The target was the RNA polymerase sigma-70 region 4 domain-containing protein from Erysipelotrichales.

Target sequence: MATLAERKEYLENELRSYRYIVDQCYRWEQVIVNAEIAIYGVSSPHAKDVIYENAGDPYECKYNSLYEDIKKAKVQLLIWQPRRQWIEERLGTLNQEEYQAIKYYYVLKQSQDWIADVLQIGRRTVQRRIDKAIEKMLNF

Starting nanobody, numbered sequentially along the chain: QLQLVESGGGLVQAGGSMRLSCAASGSFKYFLVGWHRQAPGKQRELVAAIEGESTKYDDSVKGRFTISRDNTKNTVYLQMNSLKVEDTAVYYCARAPLGGEEYRYWGQGTQVTVSS

In silico complex, binder last:
Amino acid sequence: MATLAERKEYLENELRSYRYIVDQCYRWEQVIVNAEIAIYGVSSPHAKDVIYENAGDPYECKYNSLYEDIKKAKVQLLIWQPRRQWIEERLGTLNQEEYQAIKYYYVLKQSQDWIADVLQIGRRTVQRRIDKAIEKMLNF
Amino acid sequence: QLQLVESGGGLVQAGGSMRLSCAASGSFKYFLVGWHRQAPGKQRELVAAIEGESTKYDDSVKGRFTISRDNTKNTVYLQMNSLKVEDTAVYYCARAPLGGEEYRYWGQGTQVTVSS
Repeated sequence: MATLAERKEYLENELRSYRYIVDQCYRWEQVIVNAEIAIYGVSSPHAKDVIYENAGDPYECKYNSLYEDIKKAKVQLLIWQPRRQWIEERLGTLNQEEYQAIKYYYVLKQSQDWIADVLQIGRRTVQRRIDKAIEKMLNF
Repeated sequence: QLQLVESGGGLVQAGGSMRLSCAASGSFKYFLVGWHRQAPGKQRELVAAIEGESTKYDDSVKGRFTISRDNTKNTVYLQMNSLKVEDTAVYYCARAPLGGEEYRYWGQGTQVTVSS
């Protein structure tokens, strides 16, 4: 069983990694979109069929590589999309003040002094909002 | 996989009203969500956006369109009143990741056609 301190550290690390996690999701989603455009000529799931000869045709070998790219991207998304969703669900439990503090401190990586100045509040208030937000997300 | 699904489009006469819906498989709370449109031969343009309690509208739709959110249904709406022929376009719902301003998650779009 993970201790409270270990669970807190994991949550904080995931929050700090949020932009990277979202960028990984985007990267692999774009691999699928781009491969589908190359295969079908459009990104829509209703794209018109593109007819290619498949008996000894070099175009079939080209499409095999694109299908492998899609397969790899789907496997990667099984890693990244649940991590993104895990973070976003927990952020949704916060009130506006708690959310702003978490976003600035972990996601946008601003100092607590900067946050205090921008929000026109005391440094203690920034820390209290962060502490309360972490408590809420740990109890998700 | 975050999925956005638009509905509510169709044919309407000028001066009429229509409401578009965008349902998500995840929460819209605190996310920047925008309704965009793309008319034939034109670039896609932001029409209305909502983030938290803040809303923003393109000048061409101010006073006629209203964006709103229902967090219990994970749905964002675009109420369109006093529709004009120039509002004819494919309307797309899009969401940004938290802390970003770039719309990365897009629906497939819904056609709105305003006849004179």

All structures and binding outcomes described here were computed predictions, and none was measured in the laboratory.

## Mutant 1: Tyr30 to Arg

The first mutation changed binder tyrosine 30 to arginine, in the CDR1 loop. The tyrosine had hydrogen-bonded to the backbone of target Leu94, Asn95 and Gln96, and lay against Leu94, Gln96 and Tyr99.

The mutant was a far poorer predicted binder, so the starting nanobody remained the working design. It could not be placed reliably on the target, leaving no new contacts to inspect. A long, flexible, charged side chain may have been unable to reproduce the tyrosine's fit along the target backbone.

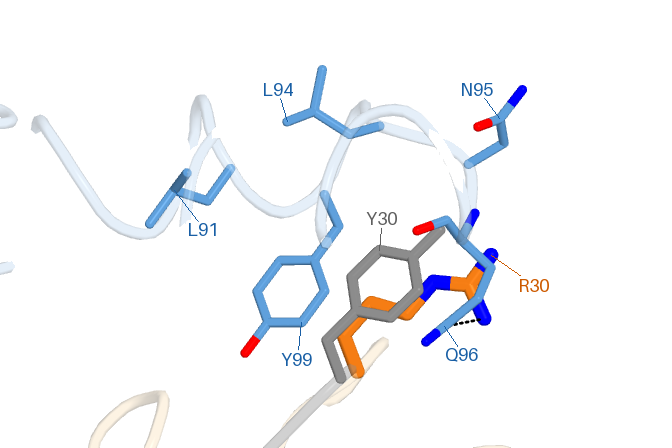
Tyrosine 30 to arginine, with the old side chain in gray, the new one in orange, and target Leu91, Leu94, Asn95, Gln96 and Tyr99 in blue. In every panel, a dashed line is a polar contact in that particular model; the text goes by what most predictions agree on, which may be fewer bonds.

## Mutant 2: Gly99 to Ile

In the binder's CDR3 loop, glycine 99 was changed to isoleucine. The glycine had only grazed target Arg19 and Leu108.

Predicted binding was much poorer, and the mutation was dropped. Again, no trustworthy arrangement of the complex emerged. Glycine fits tight spaces and allows backbone angles that other residues resist, so a bulky, branched replacement may have crowded the site or distorted the loop.

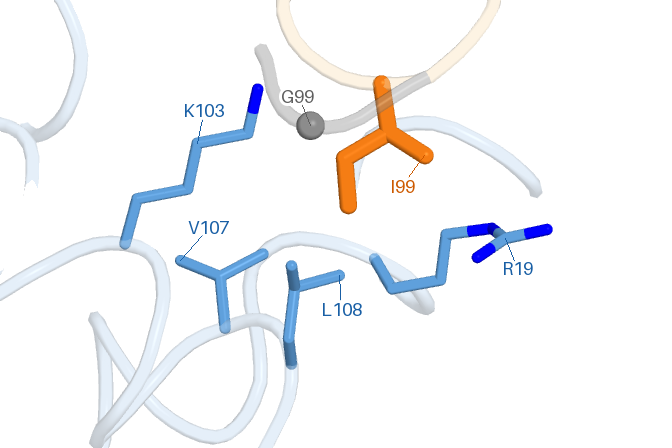
Glycine 99 to isoleucine, with target Arg19, Lys103, Val107 and Leu108.

## Mutant 3: Gly100 to Ser

One position along, binder glycine 100, which had made only glancing contact with target Arg19, was changed to serine.

This gave a better predicted binder, which became the working design. The serine also just brushed Arg19, so the contacts did not explain the gain. A less flexible CDR3 was one possibility.

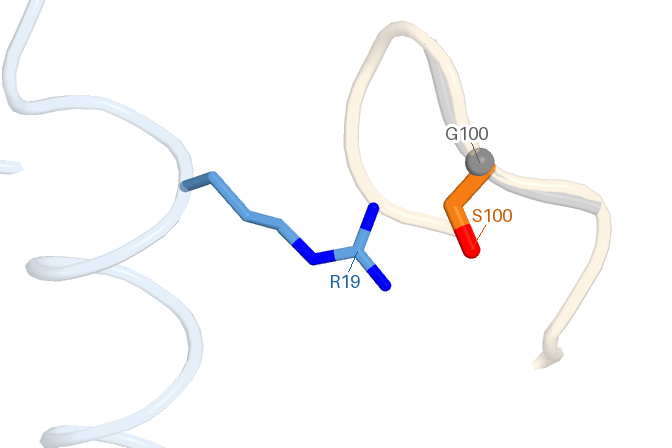
Glycine 100 to serine, with target Arg19.

## Mutant 4: Tyr30 to Asn

Binder tyrosine 30 was changed to asparagine, replacing the ring that lay against target Leu94, Gln96 and Tyr99 and bonded to the backbone from Leu94 to Gln96.

The result was a better predicted binder, and Asn30 joined Ser100 in the working design. The asparagine kept a hydrogen bond to the Leu94 backbone, rested against target Tyr99, and bonded to that tyrosine through its own backbone. Elsewhere, binder Phe31 reached target Leu91, while target Lys103 gained a salt bridge with binder Glu51 and contact with binder Leu98. Binder Lys29 lost its bond to the backbone of target Gly92. The compact amide probably preserved an anchor while letting its neighbors settle closer.

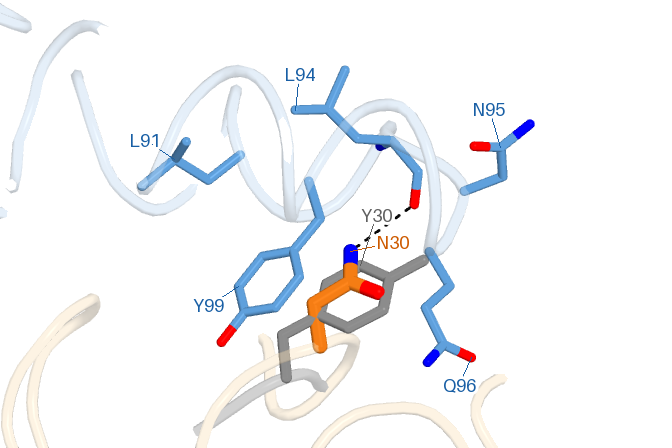
Tyrosine 30 to asparagine, with target Leu91, Leu94, Asn95, Gln96 and Tyr99.

## Mutant 5: Gly99 to Gln

This mutation changed binder glycine 99 to glutamine. In the working design, the glycine skimmed target Arg19, Lys103, Val107 and Leu108.

A far poorer predicted binder resulted, and the glycine stayed. Gln99 lay against target Tyr18 and Arg19, while binder Pro97 lost contact with Tyr18. Binder Arg104 was no longer near the similarly charged Arg19, but any relief was evidently insufficient. Since both a polar and a hydrophobic replacement fared badly, glycine's size or backbone freedom was probably what mattered.

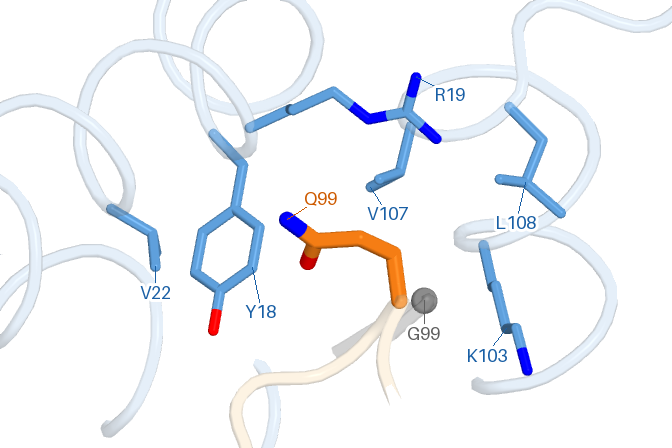
Glycine 99 to glutamine, with target Tyr18, Arg19, Val22, Lys103, Val107 and Leu108.

## Mutant 6: Leu98 to Ala

Binder leucine 98, in CDR3, was changed to alanine. The leucine had touched target Tyr18, Leu91, Tyr99, Lys103 and Val107, and its backbone hydrogen-bonded to Tyr18.

The mutant was a better predicted binder and took over as the working design. Ala98 kept the backbone bond and contact with both target tyrosines. The leucine's other contacts disappeared, as did the bond from the backbone of binder Asn30 to target Tyr99. A methyl group may have let the loop sit more comfortably against the rings, since a side chain can touch many residues and still be too large for its place.

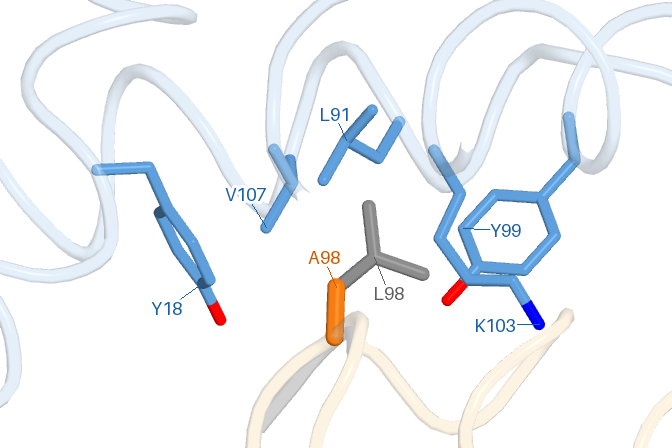
Leucine 98 to alanine, with target Tyr18, Leu91, Tyr99, Lys103 and Val107.

## Mutant 7: Glu53 to Thr

In the binder's CDR2 loop, glutamate 53, which rested against target Gln96, was changed to threonine.

Predicted binding was about the same, and the mutation was not kept. Thr53 hydrogen-bonded to Gln96, and binder Ser27 came against target Glu88. A new hydrogen bond often just replaces one with water, which may be why this one added little.

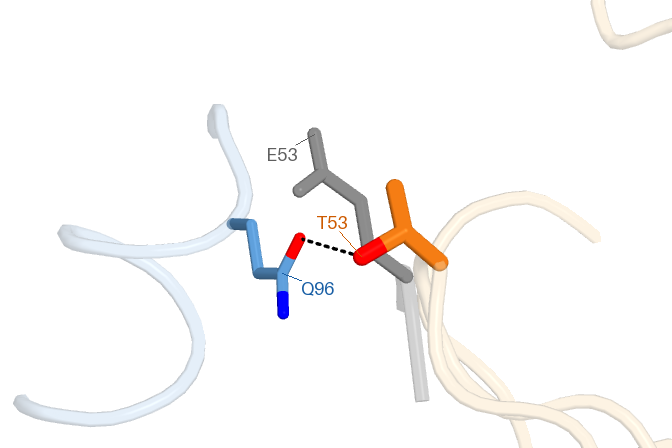
Glutamate 53 to threonine, with target Gln96.

## Mutant 8: Lys29 to Trp

Binder lysine 29, in CDR1, was changed to tryptophan. The lysine had hydrogen-bonded to the backbone of target Leu94.

This made a poorer predicted binder, so Lys29 remained. The tryptophan also bonded to that backbone and added contact with target Gly92, leaving no obvious cause among the contacts. A flexible, charged side chain may have suited this end of the target helix better than a rigid ring.

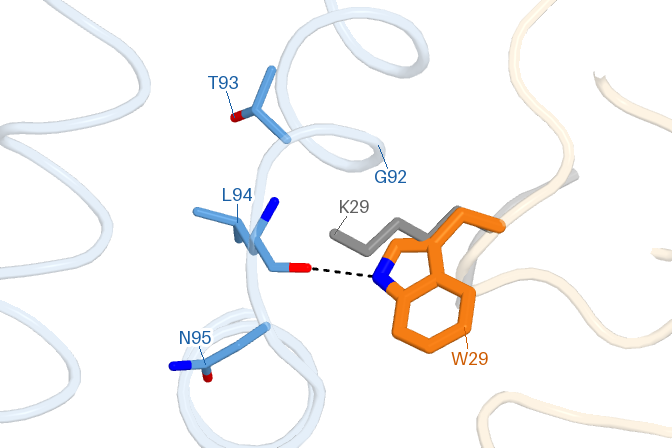
Lysine 29 to tryptophan, with target Gly92, Thr93, Leu94 and Asn95.

## Mutant 9: Ser27 to Glu

Also in CDR1, binder serine 27 was changed to glutamate. The serine had scarcely reached target Glu88.

The mutant was a comparable predicted binder, and the working design stood. Glu27 lay against target Glu88 and Gly92. Any benefit from the added contact may have been offset by bringing negative charges together.

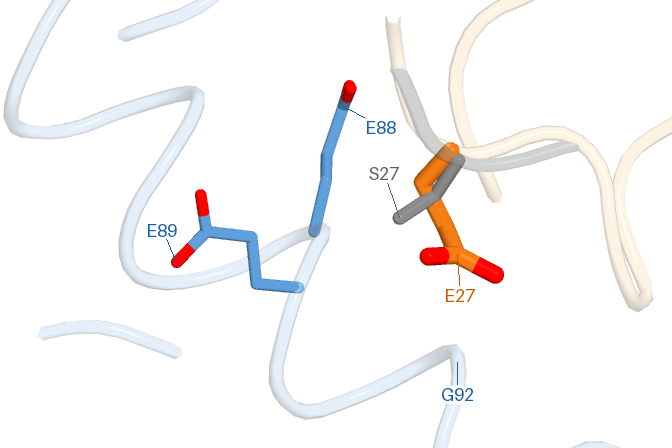
Serine 27 to glutamate, with target Glu88, Glu89 and Gly92.

## Mutant 10: Ala96 to Lys

Binder alanine 96, a CDR3 residue with no consistent contact with the target, was changed to lysine.

Predicted binding hardly moved, and the alanine was retained. The lysine found no lasting partner either, suggesting that this side chain pointed away from the interface. The hydrogen bond from binder framework residue Gln1 to target Gln81 was lost without evident cost.

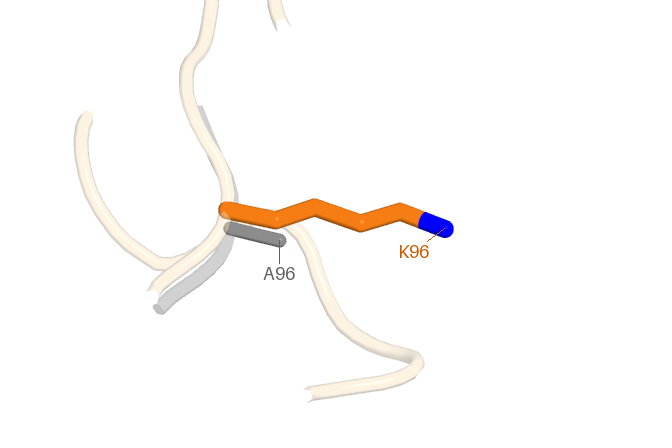
Alanine 96 to lysine, with no target residue near enough to be drawn.

## Mutant 11: Ala98 to Ile

Binder alanine 98 was changed to isoleucine. The alanine had sat against target Tyr18 and Tyr99, with its backbone bonded to Tyr18.

The mutant was set aside as a poorer predicted binder. Ile98 kept those contacts and reached target Leu91 and Lys103, and the backbone bond from binder Asn30 to target Tyr99 returned. However, binder Phe31 lost contact with Leu91, and binder Gln1 lost its bond to target Gln81. Alanine had now outperformed both leucine and isoleucine, suggesting that bulk here disturbed the surrounding fit.

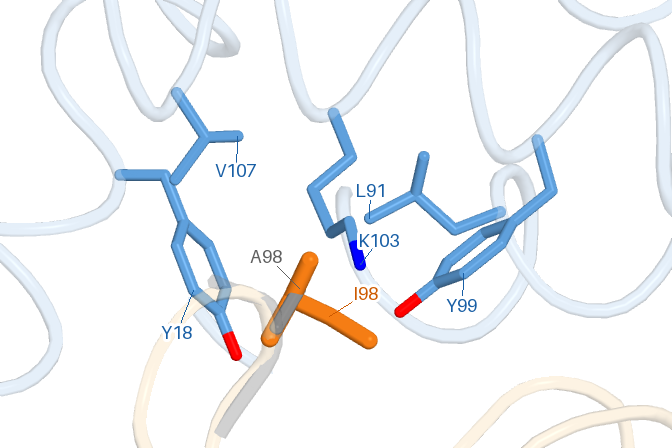
Alanine 98 to isoleucine, with target Tyr18, Leu91, Tyr99, Lys103 and Val107.

## Mutant 12: Lys29 to Phe

Binder lysine 29, hydrogen-bonded to the backbone of target Leu94, was changed to phenylalanine.

Predicted binding was poorer, and the lysine stayed. Phe29, whose ring has no hydrogen bond donor, only brushed target Gly92, Leu94 and Gln96, while binder Tyr105 gained contact with target Arg84. Because tryptophan had kept the backbone bond and still fallen short, the likelier shared cause was aromatic bulk or the loss of positive charge.

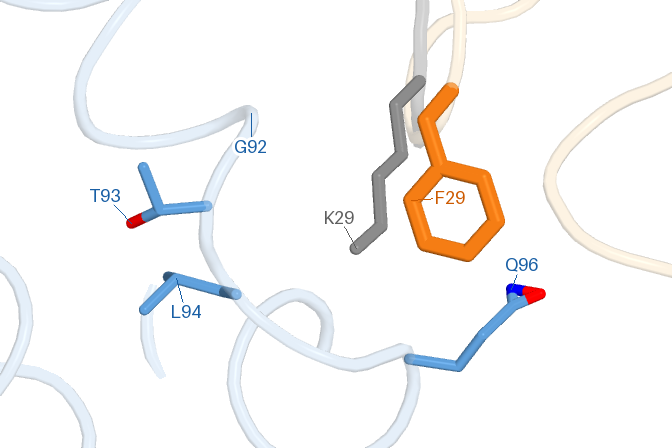
Lysine 29 to phenylalanine, with target Gly92, Thr93, Leu94 and Gln96.

## Mutant 13: Pro97 to Glu

In CDR3, binder proline 97 was changed to glutamate. Its ring had nestled against target Tyr18 and Val22.

The change produced a poorer predicted binder and was not carried forward. Glu97 touched the same residues. Binder Ser27 gained contact with target Glu88 and a hydrogen bond to the Glu89 backbone, and binder Tyr105 bonded to target Arg84. These additions were probably outweighed by the loss of proline's rigidity or the cost of putting a charge against a hydrophobic surface.

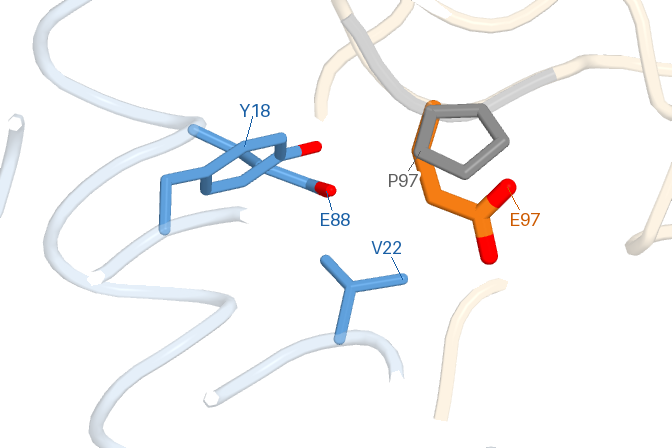
Proline 97 to glutamate, with target Tyr18, Val22 and Glu88.

## Mutant 14: Asn30 to Thr

Binder asparagine 30 was changed to threonine. In the working design, the asparagine bonded to the backbone of target Leu91 and Leu94 and leaned on target Tyr99.

Threonine made a poorer predicted binder, so Asn30 was kept. Thr30 still touched Tyr99, but the bonds to the target backbone vanished, including the one from binder Lys29 to Leu94. The short, branched side chain probably could not reach the backbone that both tyrosine and asparagine had engaged.

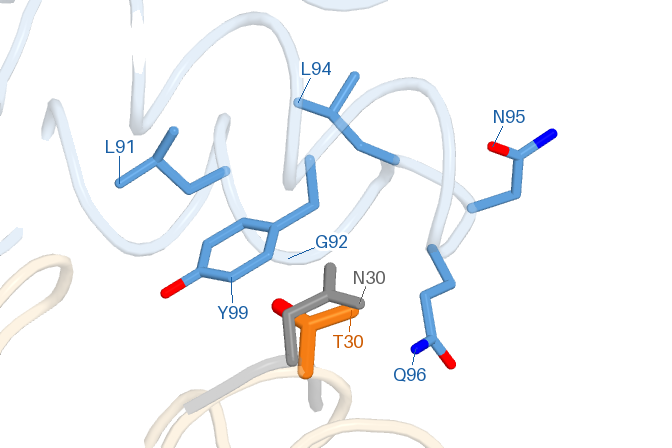
Asparagine 30 to threonine, with target Leu91, Gly92, Leu94, Asn95, Gln96 and Tyr99.

## Mutant 15: Glu53 to His

Binder glutamate 53, lying against target Gln96, was changed to histidine.

The mutant was neither a better nor a poorer predicted binder, and was not adopted. His53 both touched Gln96 and hydrogen-bonded to it. As with threonine, bonding to this flexible polar side chain seemed to be worth little.

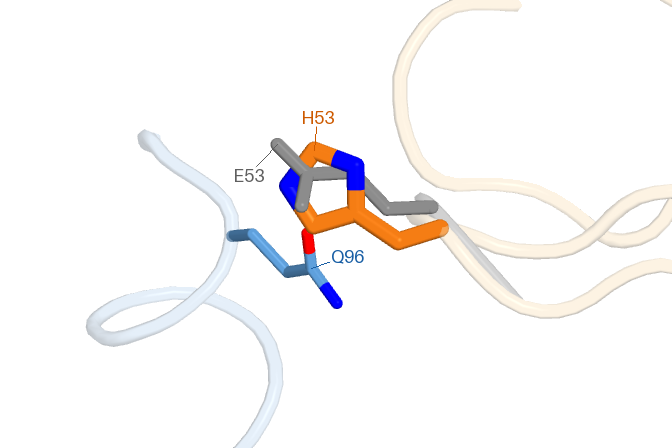
Glutamate 53 to histidine, with target Gln96.

## Mutant 16: Gly52 to Ser

Binder glycine 52, a CDR2 residue in faint contact with target Gln96, was changed to serine.

Predicted binding stayed roughly level, and the working design kept its glycine. Ser52 made fuller contact with Gln96, while binder Gln1 lost its bond to target Gln81. There appeared to be room for a small side chain, but no net benefit.

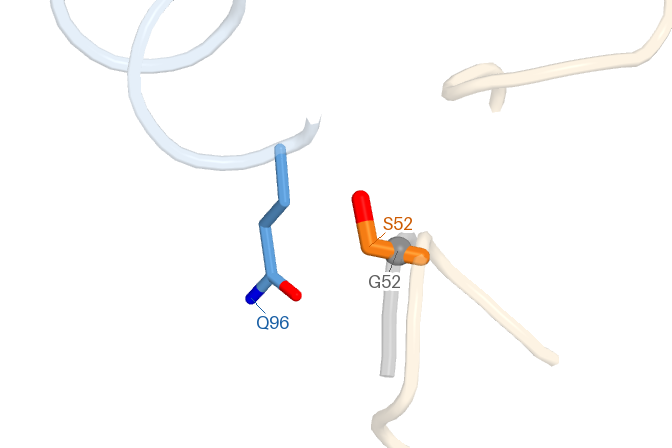
Glycine 52 to serine, with target Gln96.

## Mutant 17: Glu53 to Ser

Binder glutamate 53 was changed to serine, shortening the side chain that met target Gln96.

This gave a similar predicted binder, and Glu53 remained. Ser53 hardly reached Gln96. With glutamate, threonine, histidine and serine all faring alike, this contact probably contributed little.

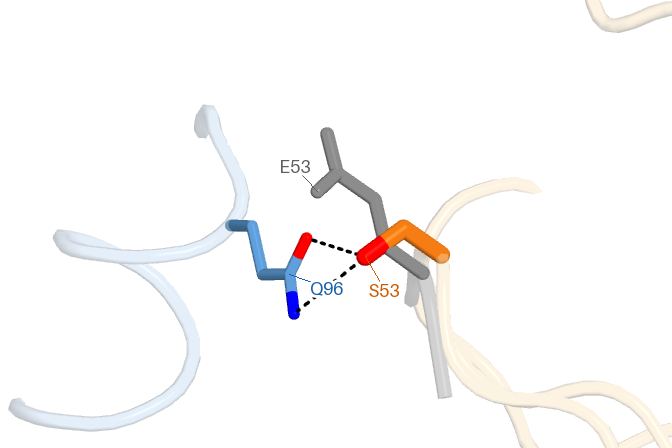
Glutamate 53 to serine, with target Gln96.

## The resulting design

The best design was mutant 6, which combined glycine 100 to serine, tyrosine 30 to asparagine and leucine 98 to alanine. It was a far better predicted binder than the starting nanobody, and its interface was modelled with confidence.

Final sequence: QLQLVESGGGLVQAGGSMRLSCAASGSFKNFLVGWHRQAPGKQRELVAAIEGESTKYDDSVKGRFTISRDNTKNTVYLQMNSLKVEDTAVYYCARAPAGSEEYRYWGQGTQVTVSS

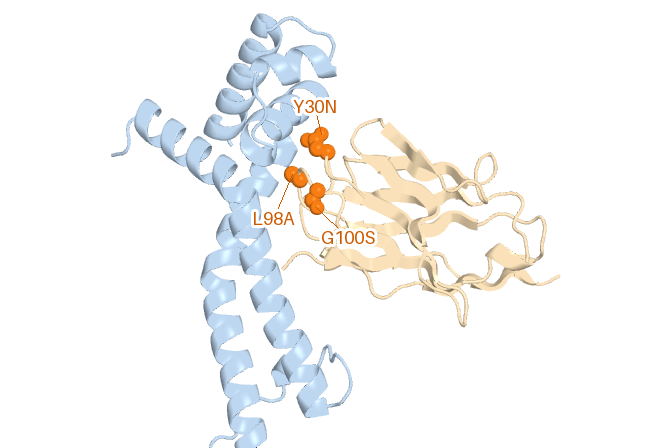
The whole final complex, with the target in pale blue, the binder in pale orange, and the side chains that differ from the start as orange spheres.

## What the predictions favored

In CDR1, the predictions favored polar side chains able to reach the target backbone around Leu91 and Leu94. Asparagine was the best residue tried at binder position 30, ahead of tyrosine, threonine and arginine, and lysine was preferred to aromatic rings at 29.

In CDR3, they favored a compact loop against target Tyr18, Val22 and Tyr99: proline over glutamate at binder position 97, alanine over larger hydrophobic residues at 98, glycine at 99 and serine at 100.

Other binder residues supported the modelled interface but were never mutated, so their importance remained untested. Phe31 lay against target Glu88 and Leu91, and Arg104 against target Val22 and Tyr26. Salt bridges joined binder Glu51, Arg95 and Arg104 to target Lys103, Glu88 and Asp23, respectively.

The changes tried at binder positions 27, 52, 53 and 96 made little predicted difference. The clearest things to avoid were arginine at 30 and a large side chain at 99. Overall, the predictions favored well-placed hydrogen bonds to the target backbone and small residues in the middle of CDR3 over added bulk that simply touched more of the target.